# A three-helix minibinder on a mycobacterial helix-turn-helix regulator

The target is a helix-turn-helix transcriptional regulator from Mycobacteriaceae: MKVTRNLEVSEESRRAADLTRTARHLIRDLVAAREAKNLTAAEVAEMVGVHRSVISKFENQTEDPKLSTLLRYAHAVGVDLDFGVRQSNSRTPRRLRPGSSIYSPVGQTTPL
The starting binder is a 63-residue minibinder: SIDNNPFLNPRQKILFAGMQKLWKARGSKKGIALLEKVLAEKRPPTAKQQDELLDLYDAAKAQ

Structure prediction before any mutation:
Amino acid sequence: MKVTRNLEVSEESRRAADLTRTARHLIRDLVAAREAKNLTAAEVAEMVGVHRSVISKFENQTEDPKLSTLLRYAHAVGVDLDFGVRQSNSRTPRRLRPGSSIYSPVGQTTPL
Amino acid sequence: SIDNNPFLNPRQKILFAGMQKLWKARGSKKGIALLEKVLAEKRPPTAKQQDELLDLYDAAKAQ
Repeated sequence: MKVTRNLEVSEESRRAADLTRTARHLIRDLVAAREAKNLTAAEVAEMVGVHRSVISKFENQTEDPKLSTLLRYAHAVGVDLDFGVRQSNSRTPRRLRPGSSIYSPVGQTTPL
Repeated sequence: SIDNNPFLNPRQKILFAGMQKLWKARGSKKGIALLEKVLAEKRPPTAKQQDELLDLYDAAKAQ
């Protein structure tokens, strides 16, 4: 007999995928910000106060990063982070992009 | 097996098990092949491998 929900996608598996994707997108965006500012991984390591291997592992996600490392990396590359907790949603695994009027009417809505 | 892989954290074990179940249920050979390669490599999955697995998983969930 087929247990339909466990065979298709369990809530536990769906949540693991969504959290993993969120983390992957965040790290990719941080690396892109580093590259856009022409910073090397070694330069970021110096700014954060860690060995370069820590930054390499962070960027390649070979180990789970400490929250403090994430925040210091973001500071070093000059970006802000926006954290939120919301009800899990199996239909929309990623957030709407900034600048598309999703939270505040005061946000930027005018393209250049 | 996934549960006994020393290179995966608990979240990855849950994720990869769900991927395997879905791909097996749907007969998706591409996802299964990539997962088997990742599990065989005796190291944590690379960032690229994680992204590829997630893309294949999303495609399988959609259809």

Every structure and every outcome described here was computed: better and worse reflect how a structure predictor rated the interface, and nothing was tested in the lab.

## The site

The binder addresses the target mainly through helices 1 and 3. On the target, the centre of the site is a helical face with small residues, A16 and A17, flanked by S13 and T20. Beside it lie three arginines, R21, R24 and R28. Loop residues T4, L7 and V9 form one edge, and N60 to D64 another.

In the starting model, the binder's I14 and L15 lay against the alanine face, with Y57 on A17. R11 paired with the target's D64 and hydrogen-bonded to T20. From helix 3, D51 and D58 formed salt bridges with R24 and R21, L54 covered R21, and A47 sat on N60. Each step below was compared with the template, meaning the best design so far.

## Helix 1 over the alanine face

The first step was L15->M. In the starting design, L15 lay over the target's A16, A17 and T20. Affinity annotation (L15->M): a large predicted improvement over the template, so M15 was carried forward. The methionine covered the same three residues, while the binder's Y57 gained a contact with V9. Methionine's longer, more flexible side chain may fit this shallow surface better, though the contacts alone hardly account for so large a gain.

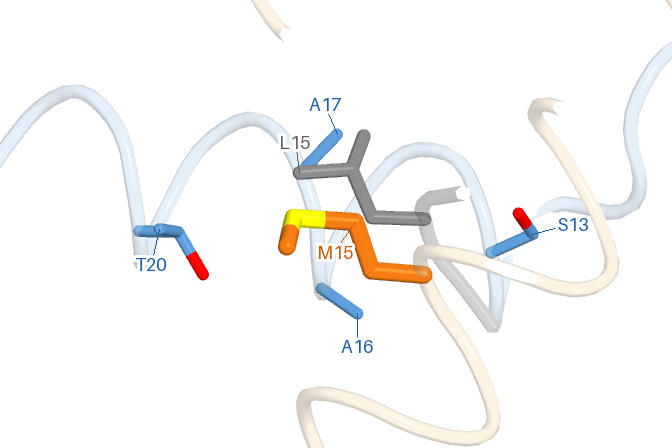
Close-up of L15->M, with the old side chain in gray, the new one in orange and the target's S13, A16, A17 and T20 in blue. These views use one predicted model apiece and draw its polar contacts as dashes; the discussion ignores those that don't recur across predictions.

Next came R26->Q, further along helix 1, where the arginine had no steady contact with the target. By the model's reckoning, the R26->Q variant was a weaker binder than the template, which stayed as it was. Q26 made no steady contact either, and the binder's D55 even gained a salt bridge with R21. The contacts do not explain the loss.

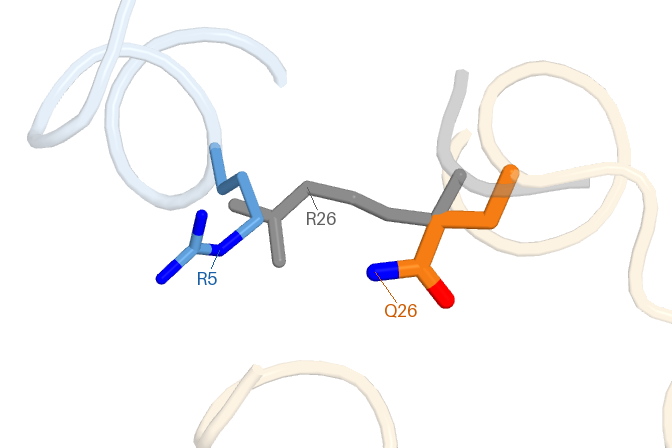
Close-up of R26->Q, with the target's R5 drawn.

The third step combined R11->W, I14->N and D51->E. R11 touched A16, hydrogen-bonded to T20 and paired with D64. I14 rested on E12, S13 and A16, its backbone hydrogen-bonded to S13, and D51 bridged R24 and R28. Together the changes likely make a far looser binder than the template, and they were dropped. None of the new side chains could be placed reliably. Losing the charge at 11 and the greasy side chain at 14 are both plausible causes, but the step cannot separate them.

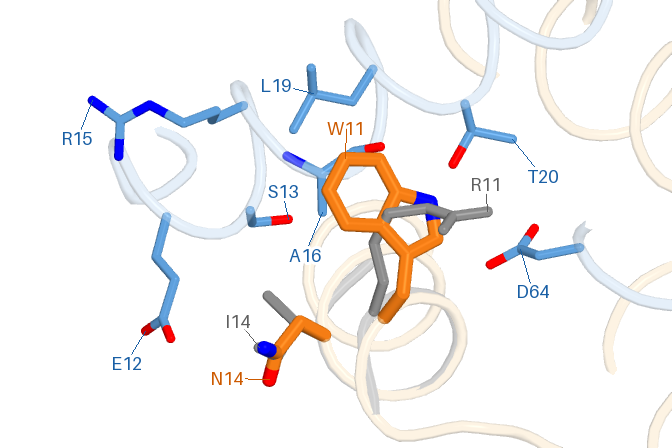
Close-up of R11->W and I14->N, with the variant laid onto the earlier design's pose and the target's E12, S13, R15, A16, L19, T20 and D64 drawn.

The next step paired M15->L with L22->F. M15 covered A16, A17 and T20, and L22 touched V9. The predicted verdict on the pair was strongly reduced binding, and the template kept both residues. L15 and F22 touched the same target residues as their predecessors, so the contacts offer no explanation. The return to leucine fits the first step, but the bulky phenylalanine may share the blame.

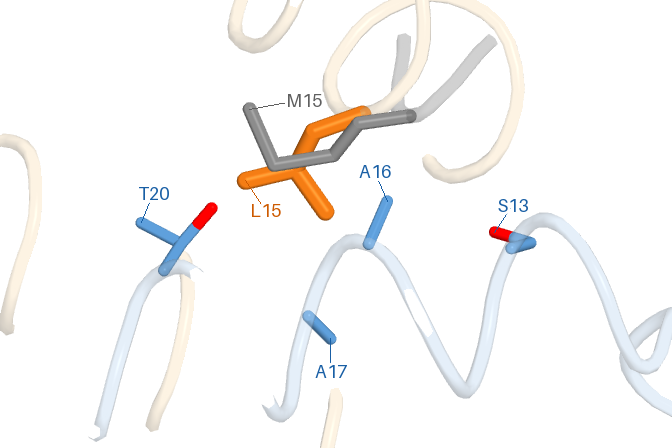
Close-up of M15->L, with the target's S13, A16, A17 and T20 drawn.

## The L7–V9 edge and the head of helix 3

Three changes then came together: L22->V, T46->N and K61->I. L22 touched V9, while T46 and K61 had no steady target contact. Affinity annotation (L22->V, T46->N, K61->I): a plain predicted improvement over the template, and all three were carried forward. V22 now rested on L7, N46 made slight contact with N60, and I61 grazed L7 and V9, while Y57 lost its touch on V9. Replacing a charged lysine with a hydrophobic side chain near L7 and V9 may have helped, but no single change can claim the gain.

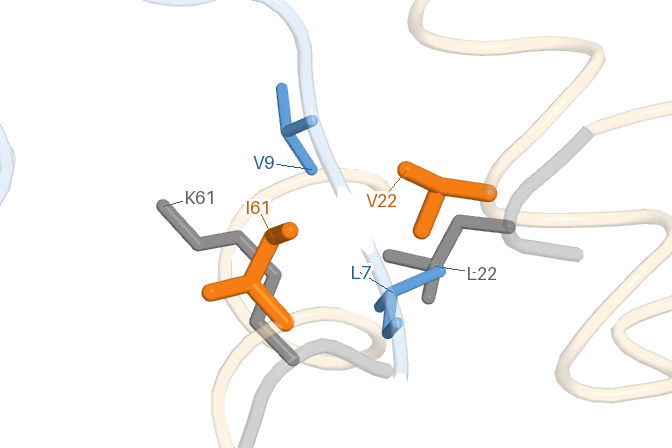
Close-up of L22->V and K61->I, with the target's L7 and V9 drawn.

A47->M followed at the head of helix 3. A47 sat against N60, the two joined by a backbone-to-backbone hydrogen bond. By the model's reckoning, the methionine variant was a weaker binder than the template, so alanine stayed. M47 kept the hydrogen bond and reached R24, N60 and Q61, but the binder's Q50 lost its contact with R24. The larger side chain probably crowds a close approach that alanine allows.

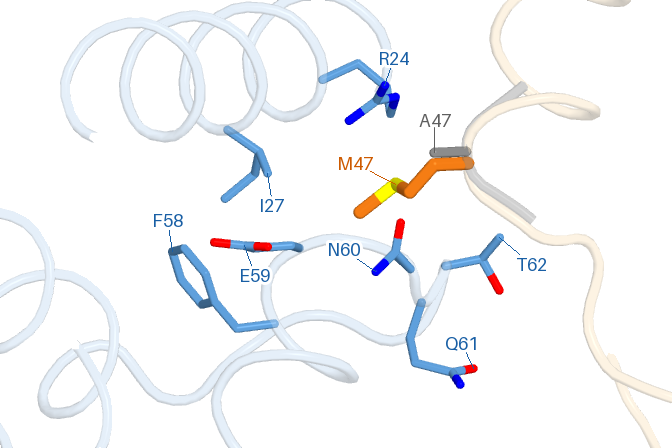
Close-up of A47->M, with the target's R24, I27, F58, E59, N60, Q61 and T62 drawn.

D51->H was tried alone. The aspartate held salt bridges to both R24 and R28. The change likely makes the binder much looser than the template, and it was not kept. The model no longer placed residue 51 with any confidence. The probable reason is the loss of a negative charge facing two arginines.

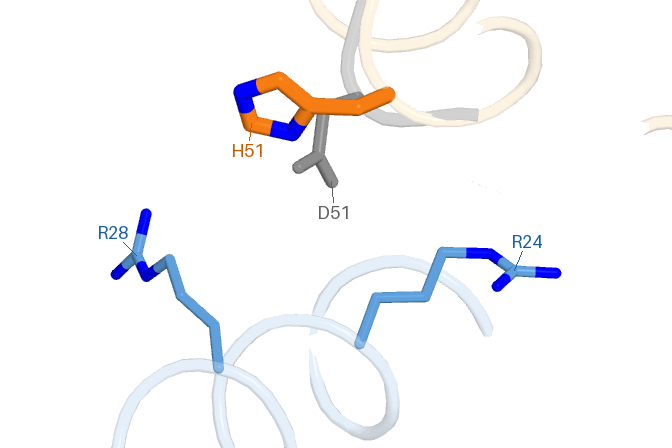
Close-up of D51->H, with the target's R24 and R28 drawn.

The next step joined V22->L and W23->F. V22 rested on L7, and W23 had no steady contact with the target. The predicted verdict was essentially unchanged binding, and the template was left alone. L22 moved its contact to V9, F23 still touched nothing steadily, and the backbone of I14 gained a hydrogen bond to S13. Valine and leucine are both hydrophobic, which may be why either suits this edge.

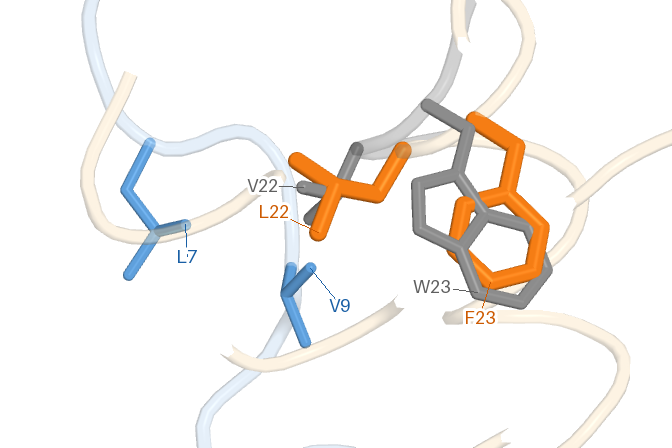
Close-up of V22->L and W23->F, with the target's L7 and V9 drawn.

## Helix 3 by the arginines, and the D64 margin

N46->Y and L54->R were made together. N46 only grazed N60. L54 covered T20 and R21, and its backbone hydrogen-bonded to R21. Affinity annotation (N46->Y, L54->R): a predicted decline from the template, which kept both residues. Y46 reached Q61, and R54 gained a salt bridge with D18 and a hydrogen bond to the backbone of A17. Nearby, Q50 lost R24 and Y57 lost A17. A positive charge set beside the target's R21 is a likely cost, though Y46 may have contributed.

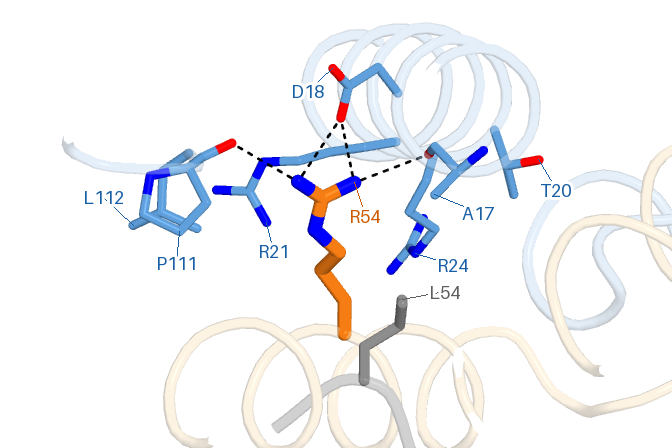
Close-up of L54->R, with the target's A17, D18, T20, R21, R24, P111 and L112 drawn.

The following step paired N9->S with W23->F. N9 hydrogen-bonded to D64, and W23 again had no steady target contact. By the model's reckoning, this variant was about as good a binder as the template, which was retained. S9 made no steady contact, and neither did F23. The hydrogen bond to D64 therefore seems to add little here.

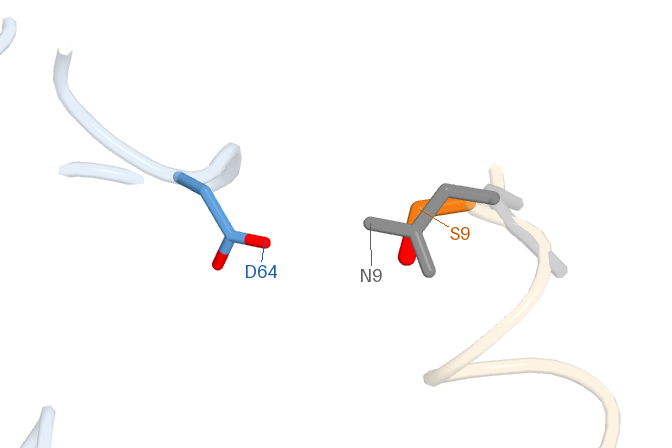
Close-up of N9->S, with the target's D64 drawn.

Q12->M and Q20->E came next, both on helix 1, and neither glutamine had a steady contact with the target. The pair likely makes a tighter binder than the template, by a plain margin, and both were carried forward. M12 just grazed T20, and E20 touched nothing steadily. R11 lost its salt bridge with D64, and Q50 lost a hydrogen bond to the backbone of Q61. The contacts give little account of the gain.

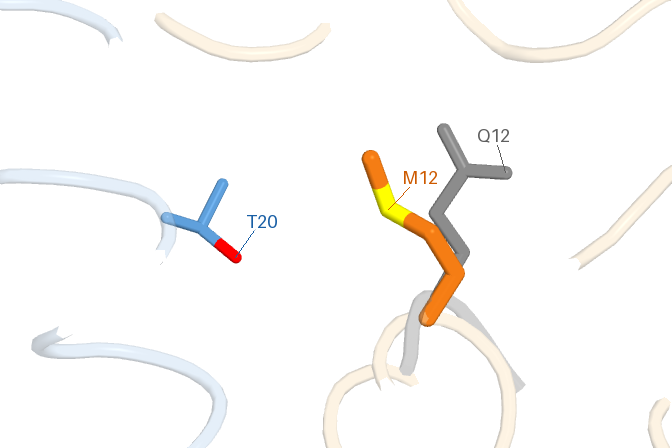
Close-up of Q12->M, with the target's T20 drawn.

Another triple followed: R11->E, V22->A and Q50->F. R11 touched A16 and hydrogen-bonded to T20, V22 lay on L7, and Q50 lay against R24. The predicted verdict was severely reduced binding, and the template stood. None of the three new side chains had a reliable position. Reversing the charge at 11, close to the acidic D64, is one plausible fault, but the other two changes cannot be cleared.

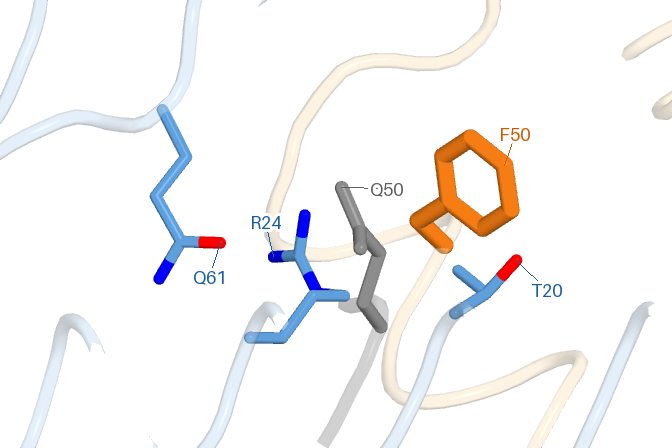
Close-up of Q50->F, with the target's T20, R24 and Q61 drawn.

## The L7 contacts, R11 and Y57

The next step was V22->M with R26->Q. In the current template both V22 and R26 rested on L7. Affinity annotation (V22->M, R26->Q): a predicted decline from the template, so neither was adopted. M22 only grazed V9, and Q26 had no steady contact. R11 regained D64, the I14 backbone bonded to S13, and P44 touched T62, yet these did not compensate. Losing cover over L7 is the likeliest reason.

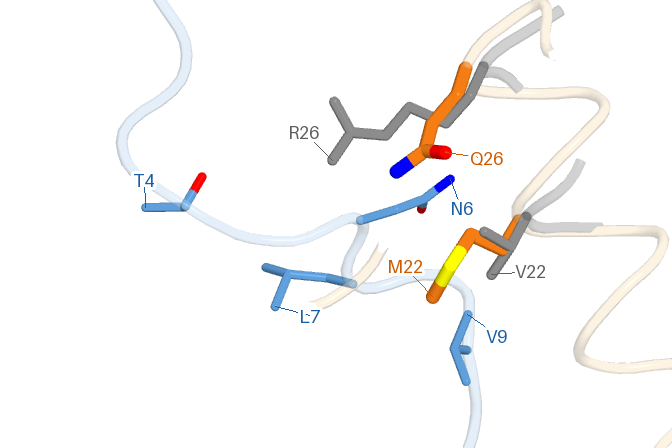
Close-up of R26->Q and V22->M, with the target's T4, N6, L7 and V9 drawn.

R11->E returned, this time with I61->E. R11 touched A16 and hydrogen-bonded to T20, while I61 grazed L7 and V9. By the model's reckoning, the double variant was a weaker binder than the template, which did not change. E11 barely met A16, E61 met nothing steadily, and I14 lost A16. Backbone hydrogen bonds from I14 and G18 to S13 appeared, as did a contact between D51 and R28. Acidic side chains probably suit neither spot, one near D64 and the other beside hydrophobic residues.

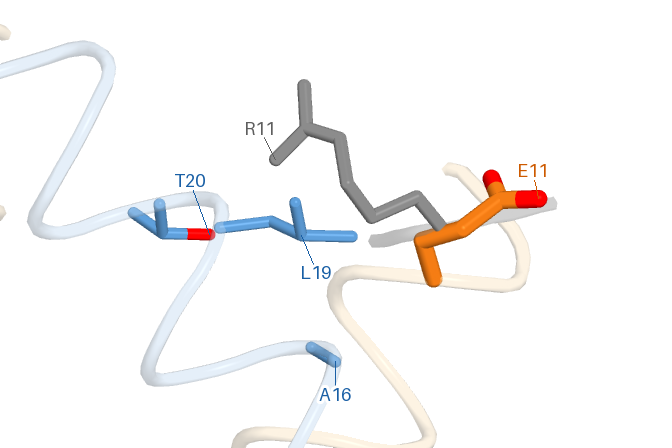
Close-up of R11->E, with the target's A16, L19 and T20 drawn.

Y57->Q was a single change on helix 3, where the tyrosine lay on A17. It likely makes the binder looser than the template, and tyrosine was kept. Q57 had no steady contact. The I14 backbone gained a hydrogen bond to S13, and K21 gained one to the backbone of E8. The probable cost is the aromatic surface that had covered A17.

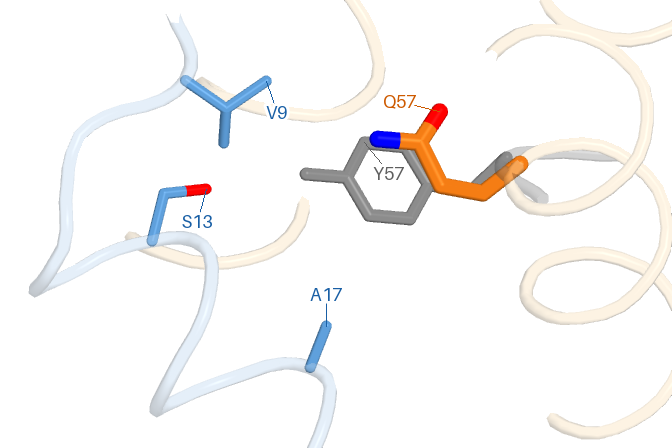
Close-up of Y57->Q, with the target's V9, S13 and A17 drawn.

V22->S and A25->G then trimmed the same edge of helix 1. V22 lay on L7, which A25 also grazed. The predicted verdict was reduced binding, and the template held. S22 only brushed V9, and G25 touched nothing steadily. R11 regained D64, the I14 backbone bonded to S13, and P44 met T62. Less hydrophobic cover over L7 again seems the likely fault.

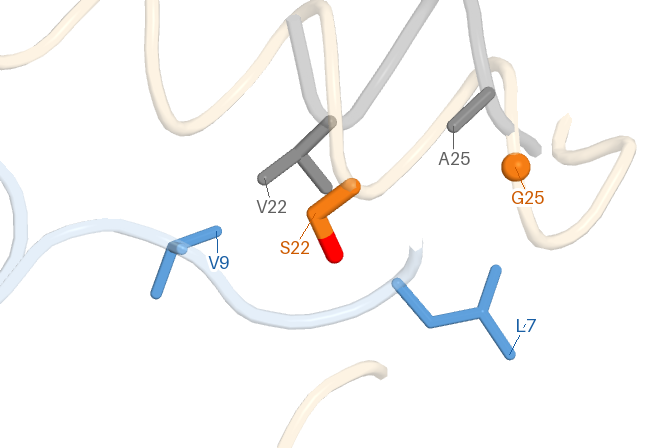
Close-up of V22->S and A25->G, with the target's L7 and V9 drawn.

## Positions 12 and 47, and the R21 salt bridge

M12->F was combined with A47->E. M12 grazed T20, and A47 sat on N60 with its backbone-to-backbone hydrogen bond. Affinity annotation (M12->F, A47->E): a large predicted decline from the template, which kept both residues. F12 still grazed T20. E47 kept the hydrogen bond and gained a salt bridge with R24, so the contacts look richer, not poorer. Crowding at 47 is possible, as with methionine there, but F12 may be responsible.

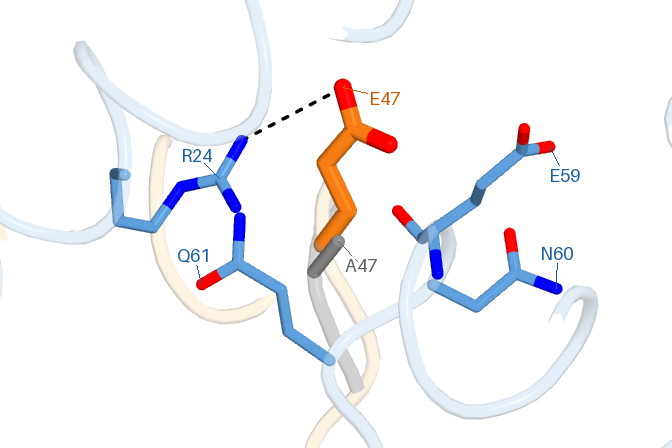
Close-up of A47->E, with the target's R24, E59, N60 and Q61 drawn.

N9->I and M12->S came as a pair. N9 hydrogen-bonded to D64, and M12 grazed T20. By the model's reckoning, the variant was roughly as good a binder as the template, and nothing was carried forward. I9 rested on E63, S12 hydrogen-bonded to E63, and R11 regained its salt bridge with D64. These new contacts may offset those lost.

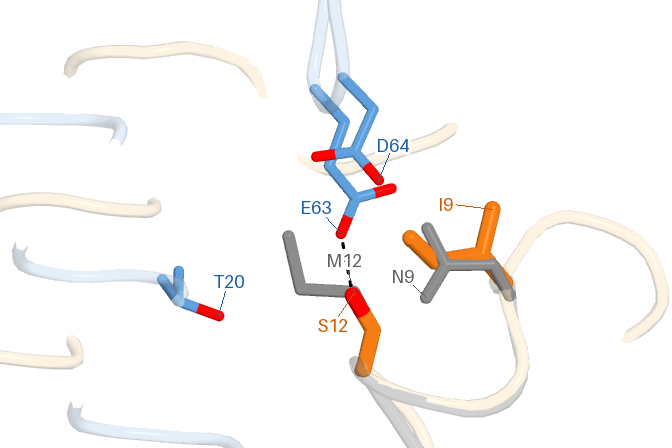
Close-up of N9->I and M12->S, with the target's T20, E63 and D64 drawn.

V22->P was joined with D58->A. V22 lay on L7, and D58 formed a salt bridge with R21. The two likely make a far looser binder than the template, and they were rejected. The whole pose shifted: P22 grazed L7, A58 merely lay against R21, and A47 lost its backbone bond to N60. Proline tends to break helices, and alanine cannot pair with arginine, so either change could be at fault.

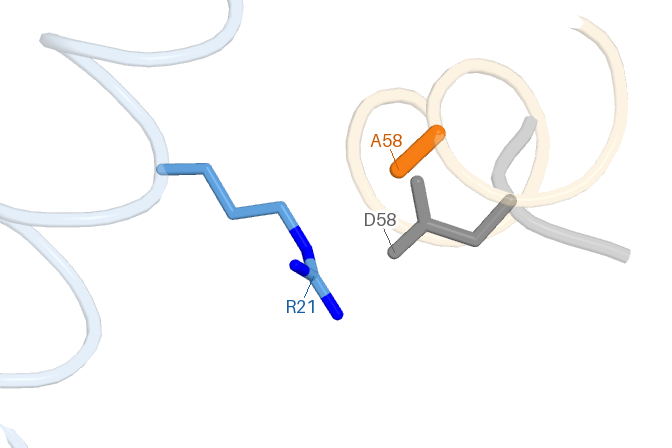
Close-up of D58->A, with the target's R21 drawn.

The best design overall was thus the template set by Q12->M and Q20->E, which also carries L15->M, L22->V, T46->N and K61->I. It was predicted to be far better than the start: SIDNNPFLNPRMKIMFAGMEKVWKARGSKKGIALLEKVLAEKRPPNAKQQDELLDLYDAAIAQ

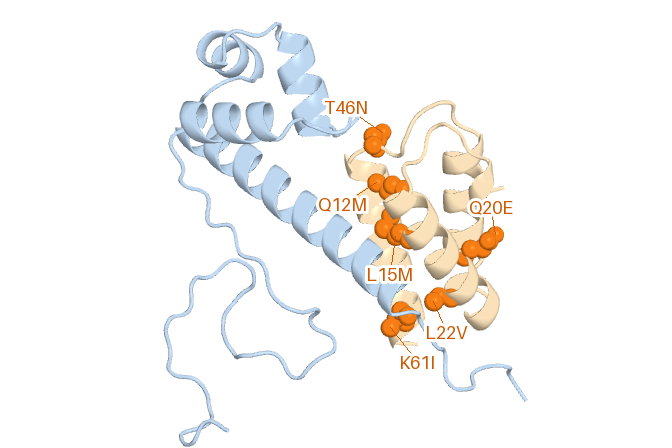
The whole final complex, with the target in pale blue, the binder in pale orange and the side chains that differ from the start as orange spheres.

## What this target wants from a binder

The predictions favor a hydrophobic strip along helix 1 for the alanine face. Methionine at 15 has the clearest support, and isoleucine at 14 looks worth keeping, though its only replacement came in a triple. Y57 completes this cover from helix 3, and its loss alone was costly.

The target's arginines call for acids. D51, between R24 and R28, is the firmest case. D58 opposite R21 follows the same logic, but was tested only alongside a proline. L54 should probably stay hydrophobic, since an arginine there faces R21.

Position 47 favors a small residue close to N60: methionine alone was worse, and glutamate fared badly in company. Near L7 and V9, position 22 accepts valine or leucine, while methionine, serine, alanine, proline and phenylalanine all appeared in weaker combinations. R26 is worth keeping, and a hydrophobic residue at 61 seems preferable to an acid. At 11, arginine suits T20 and nearby D64, and tryptophan and glutamate appeared only in losing combinations.

Positions 9 and 23 look tolerant, and 12 accepted serine when paired with a change at 9. The main things to avoid are lost acids opposite the arginines, bulk at 47, and polar replacements where the binder covers A17 or L7. An added contact, even a salt bridge, was no guarantee of a better prediction.